The target is a lipoprotein-related protein from Afipia, possibly a single domain of it. The site is a set of strands and their neighbouring loops, met by a helical minibinder of 63 residues. All structures and binding effects described here are computed, and none is measured.

Target sequence: MISRRGIIGLLTTSLLLPAANAAARDTMLMGTVNYRERMALPPNASVLVQLVDVSLADAPAQVIAQDRITGATGSPIPYRLRFDITKIEPRRTYALQARISDGDRLLFINTTRHEVFAGGRNNTRILVQRVSDQPR

Starting binder sequence: MSIREELKRAYRRFKRGEMSEEEFIREMRRAAEPDEEVYNVLRLFGGSMSPRELAKVMIRLLQ

At the start, the binder's third helix sets Leu44 and Phe45 against target Gln97, while binder Glu37, Asn40, Val41 and Leu61 surround target Thr111. Each variant changes the binder and is compared with the running best, initially this starting design.

With E37D+F45Y, predicted binding is reduced. Both positions are in the third helix, where Glu37 rests on target Thr111 and Phe45 covers target Gln97, Ala98, Arg99, Ile109 and Asn110. The variant has no reliable pose, so either the shorter acid or the added ring hydroxyl could be responsible.

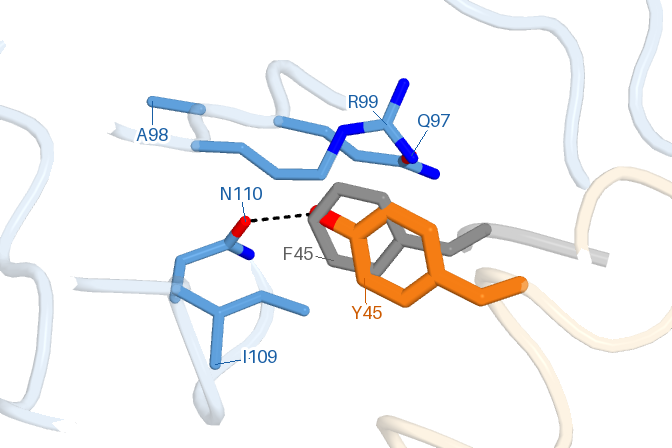
F45Y beside target Gln97, Arg99 and Ile109, with the old side chain gray, the new one orange and target residues blue. Dashes in these pictures mark polar contacts in a single prediction; a bond that most other predictions lack is treated as absent in the text.

R29A+G46V is predicted to bind worse. Arg29, in the second helix, hydrogen-bonds to the backbone of target Asp58, which an alanine side chain cannot do. Valine may also restrict the loop where Gly46 grazes target Pro60, although the new placement is uncertain.

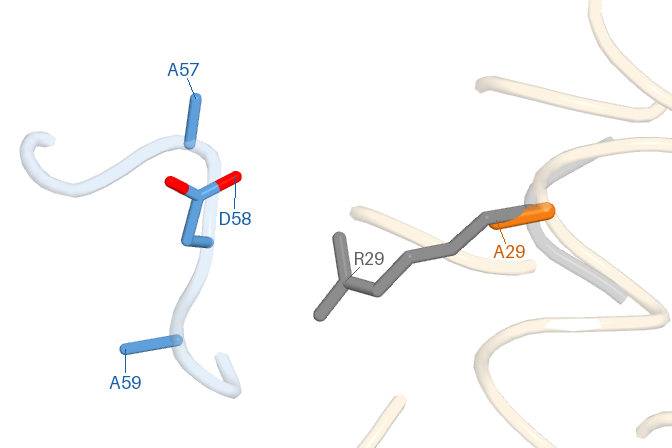
R29A near target Ala57, Asp58 and Ala59, superimposed on the earlier pose.

Predicted affinity falls sharply with R60L+L61E. In the fourth helix, Arg60 lies against target Val131 and Leu61 against target Thr111. No dependable complex emerges, but burying a carboxylate in place of leucine is a plausible cost.

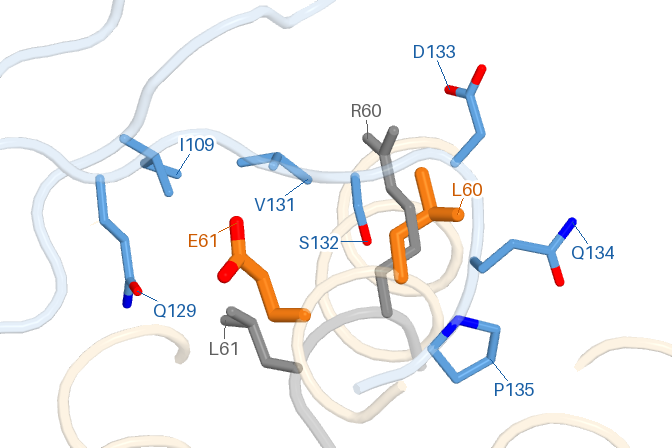
R60L+L61E near target Ile109, Gln129 and Val131, overlaid on the earlier pose.

I3V+K56E is expected to be a stronger binder and becomes the running best. Position 3, in the first helix, has no persistent target contact before or after. In the fourth helix, Glu56 brushes target Gln134, whereas Lys56 has no regular partner, and binder Leu61 gains packing against target Ile109. That nonpolar contact may help, but neither change can be credited alone.

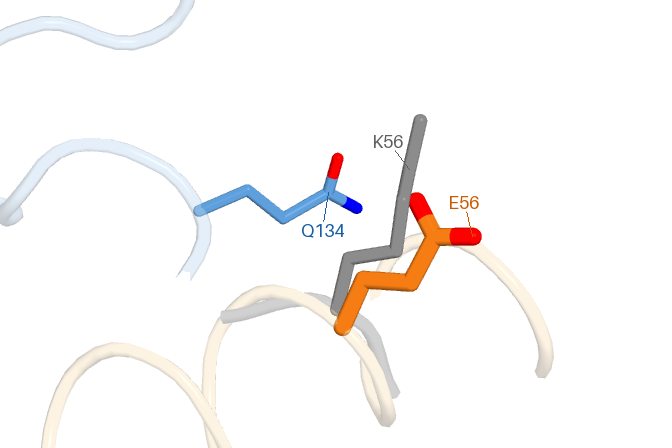
K56E beside target Gln134.

R4Q+E56R is predicted to bind much worse. It replaces first-helix Arg4, which leans on target Pro135, and reverses the charge near target Gln134. The variant cannot be placed reliably, and these modest contacts do not explain so large a loss.

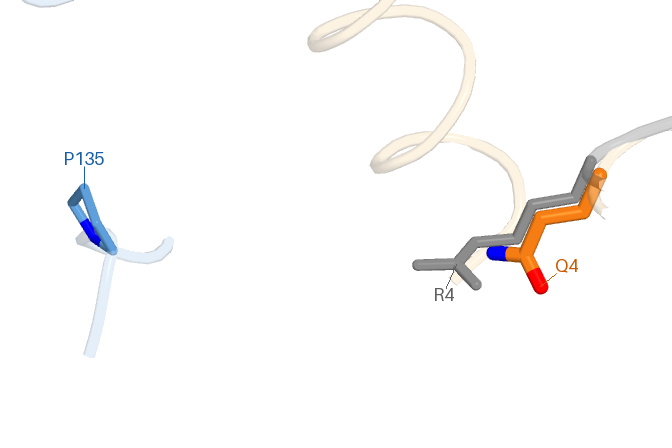
R4Q beside target Pro135.

For Y39H+L61I, predicted binding is greatly reduced. Third-helix Tyr39 has no lasting target contact, while Leu61 sits on target Ile109 and Thr111. Isoleucine stays nonpolar but branches nearer the backbone, so shape may matter here. With the pose unresolved, an indirect effect of His39 is also possible.

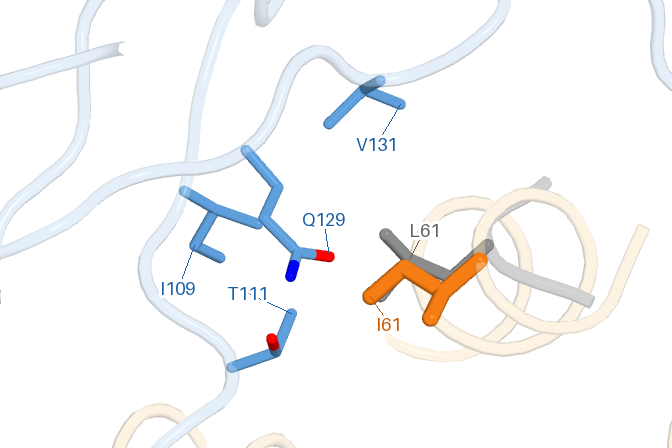
L61I among target Ile109, Thr111, Gln129 and Val131.

S48K+R60K is expected to be a far weaker binder. In the running best, loop residue Ser48 skims target Gln50, Gln97 and Arg99, and Arg60 hydrogen-bonds to the backbones of target Leu106 and Ser132. The new geometry is uncertain, but Lys60 lacks arginine's broad array of donors, and Lys48 could bring a positive charge close to target Arg99.

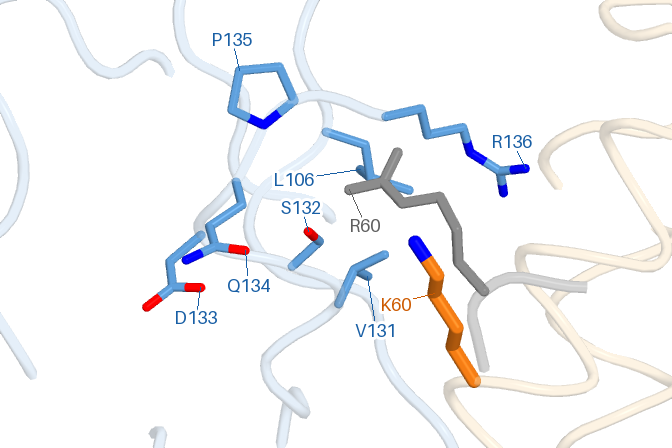
R60K with target Leu106, Val131, Ser132 and Gln134.

Predicted affinity falls steeply for L44S+F45V. The Leu44 backbone hydrogen-bonds to target Gln97, and Phe45 lies across target Gln97, Ile109 and Asn110. Shrinking both side chains probably leaves the centre of the interface underfilled, consistent with the lack of a settled pose.

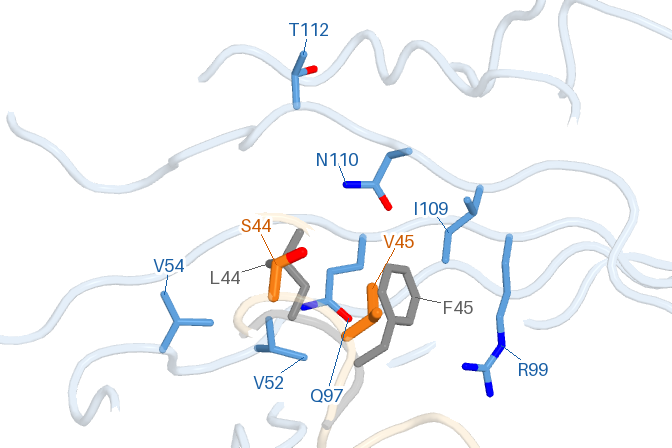
L44S+F45V facing target Val52, Gln97, Ile109 and Asn110.

With R60E+L61K, predicted binding is again greatly reduced, and no clear arrangement is found. Glutamate cannot donate the hydrogen bonds that Arg60 offers the target backbone. Lysine puts a charge where Leu61 meets target Ile109 and Thr111, so both changes may contribute.

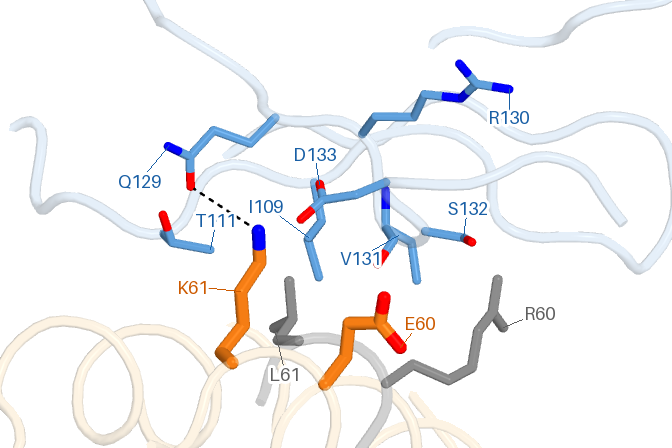
R60E+L61K near target Ile109, Thr111, Val131 and Ser132.

F45Y+L61N is predicted to bind far worse. Both original side chains touch target Ile109, and both replacements are more polar. The variant's contacts are unresolved, but the outcome suggests that this patch prefers nonpolar cover.

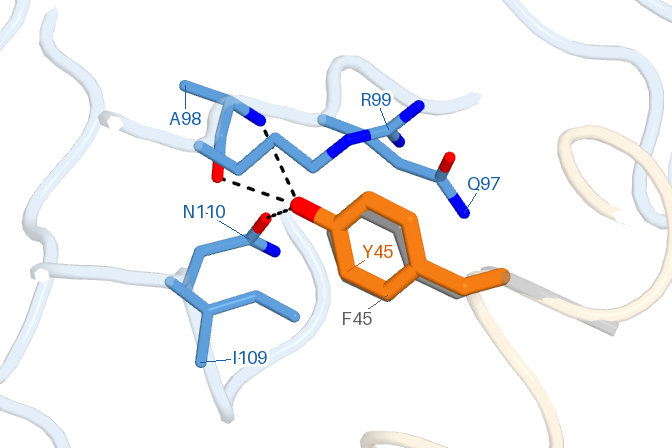
F45Y against target Gln97, Arg99, Ile109 and Asn110.

R43F+L44A brings a large fall in predicted affinity. Third-helix Arg43 hydrogen-bonds to the backbone of target Val54 and contacts target Ala57, despite lying near the like charge of target Arg113. No trustworthy pose remains. Any relief of repulsion is apparently outweighed by losing that bond, trimming Leu44, or both.

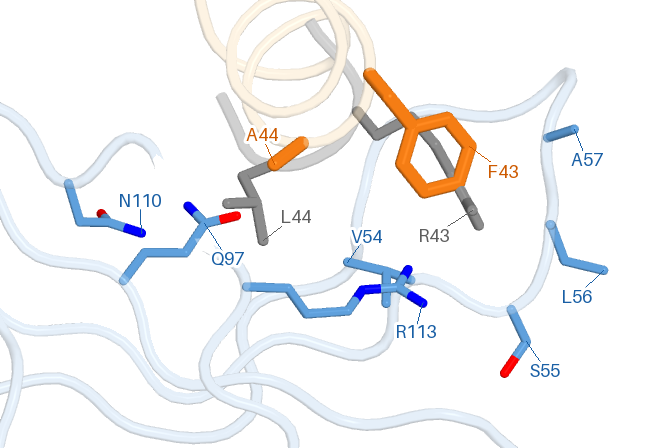
R43F+L44A with target Val54, Ala57, Gln97 and Arg113.

G46I+V57W is expected to be a much weaker binder. Fourth-helix Val57 fits against target Leu106 and Ile109, where tryptophan may be too bulky. Isoleucine, branched like the valine tried earlier, may also strain the binder loop near target Pro60. The placement is too doubtful to decide.

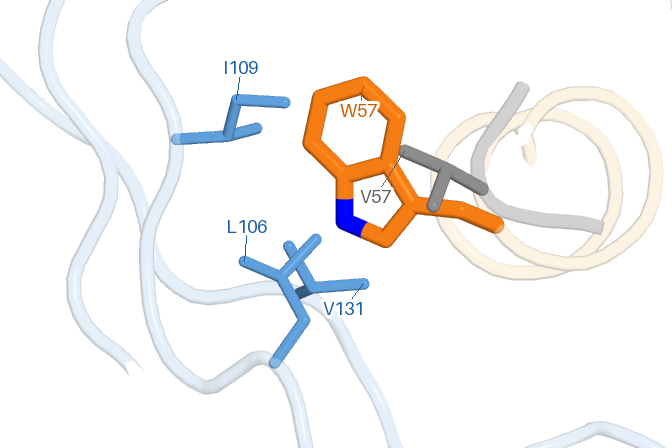
V57W near target Leu106, Ile109 and Val131, superimposed on the earlier pose.

Predicted binding is reduced by F24T+E37K. Lys37 keeps the contact that glutamate makes with target Thr111, and second-helix position 24 has no consistent target partner in either form. Binder Arg43, however, loses its packing against target Ala57. Removing a large aromatic group may disturb the binder's own helices, though this pair does not isolate that effect.

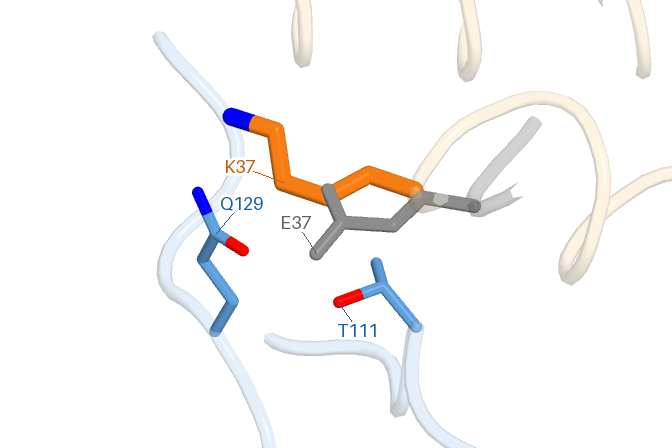
E37K beside target Thr111 and Gln129.

L44H+E56N is predicted to bind much worse and has no well-defined pose. Histidine could in principle keep the backbone hydrogen bond from position 44 to target Gln97, but its polar ring may fit less well than leucine. The loss of the Glu56 charge near target Gln134 could also matter.

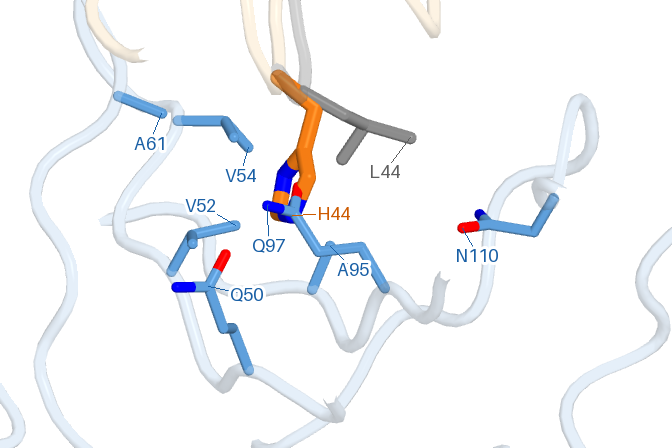
L44H near target Val52, Val54 and Gln97, overlaid on the earlier pose.

With Y39Q+N40Y, predicted affinity falls sharply. Tyr39 has no regular target partner, but its helical neighbour Asn40 hydrogen-bonds to the backbone of target Thr111. A much longer tyrosine is unlikely to reproduce that geometry, although the variant's own contacts cannot be established.

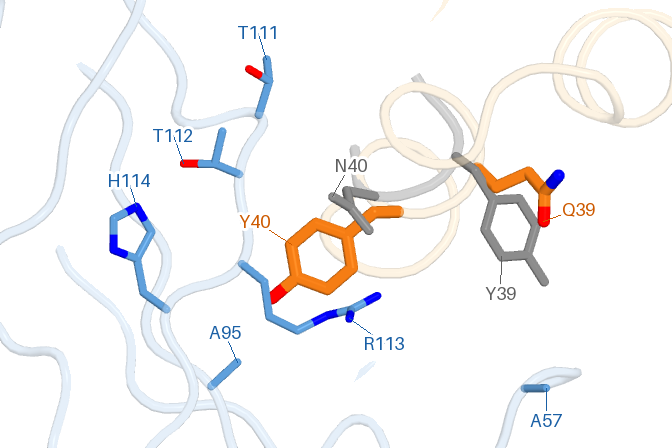
Y39Q+N40Y near target Thr111, Thr112 and Arg113.

E37K+G46H is predicted to bind far better and becomes the running best. Lys37 still rests on target Thr111. Where glycine only grazes target Pro60, His46 packs against it and forms a backbone-to-backbone hydrogen bond with target Ala61. Binder Ser48 also gains a hydrogen bond to target Gln97. These contacts point to a better-anchored loop, but a contribution from Lys37 cannot be excluded.

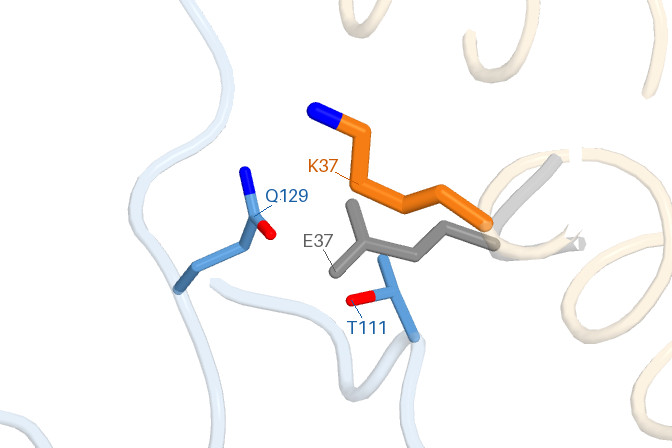
E37K next to target Thr111 and Gln129.

Predicted binding is essentially unchanged by E6R+H46S, so the running best stands. First-helix position 6 makes no sustained target contact either way. Ser46 still lies against target Pro60 and hydrogen-bonds to the backbone of target Ala61, suggesting that a ring is not required. The salt bridge from binder Arg29 to target Asp58 and the bond from binder Ser48 to target Gln97 disappear without an evident net cost.

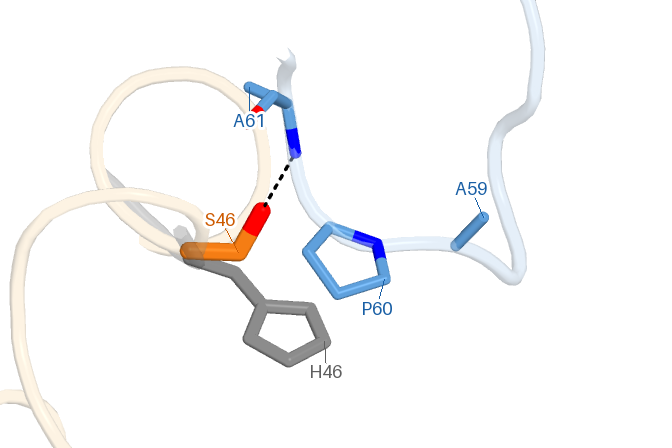
H46S beside target Ala59, Pro60 and Ala61.

The best design overall carries I3V+E37K+G46H+K56E. It is predicted to bind far better than the starting design, and its interface is modelled with confidence.

Final binder sequence: MSVREELKRAYRRFKRGEMSEEEFIREMRRAAEPDEKVYNVLRLFHGSMSPRELAEVMIRLLQ

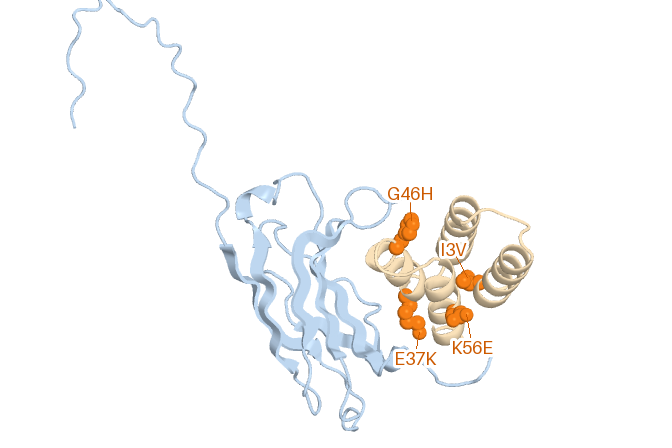
The final complex, with the target pale blue, the binder pale orange and side chains that differ from the start as orange spheres.

For this target, the predictions favor a nonpolar centre: binder Leu44 on target Gln97, a phenylalanine at 45 spanning target Gln97 to Arg99, Ile109 and Asn110, and binder Val57 and Leu61 against target Ile109. Around it, they favor side chains that hydrogen-bond to the target backbone, with binder Asn40 reaching target Thr111, binder Arg43 target Val54, and binder Arg60 target Leu106 and Ser132. At binder position 46, histidine or serine can engage target Pro60 and Ala61. The best design also has Arg29 paired with target Asp58, along with Lys37 and Glu56, although their separate contributions are unresolved.

The predictions disfavor variants with smaller or more polar residues in the centre, isoleucine at 61, tryptophan at 57, valine or isoleucine at 46, or replacements for Asn40, Arg43 and Arg60. Because the changes come in pairs, each of these preferences is an inference.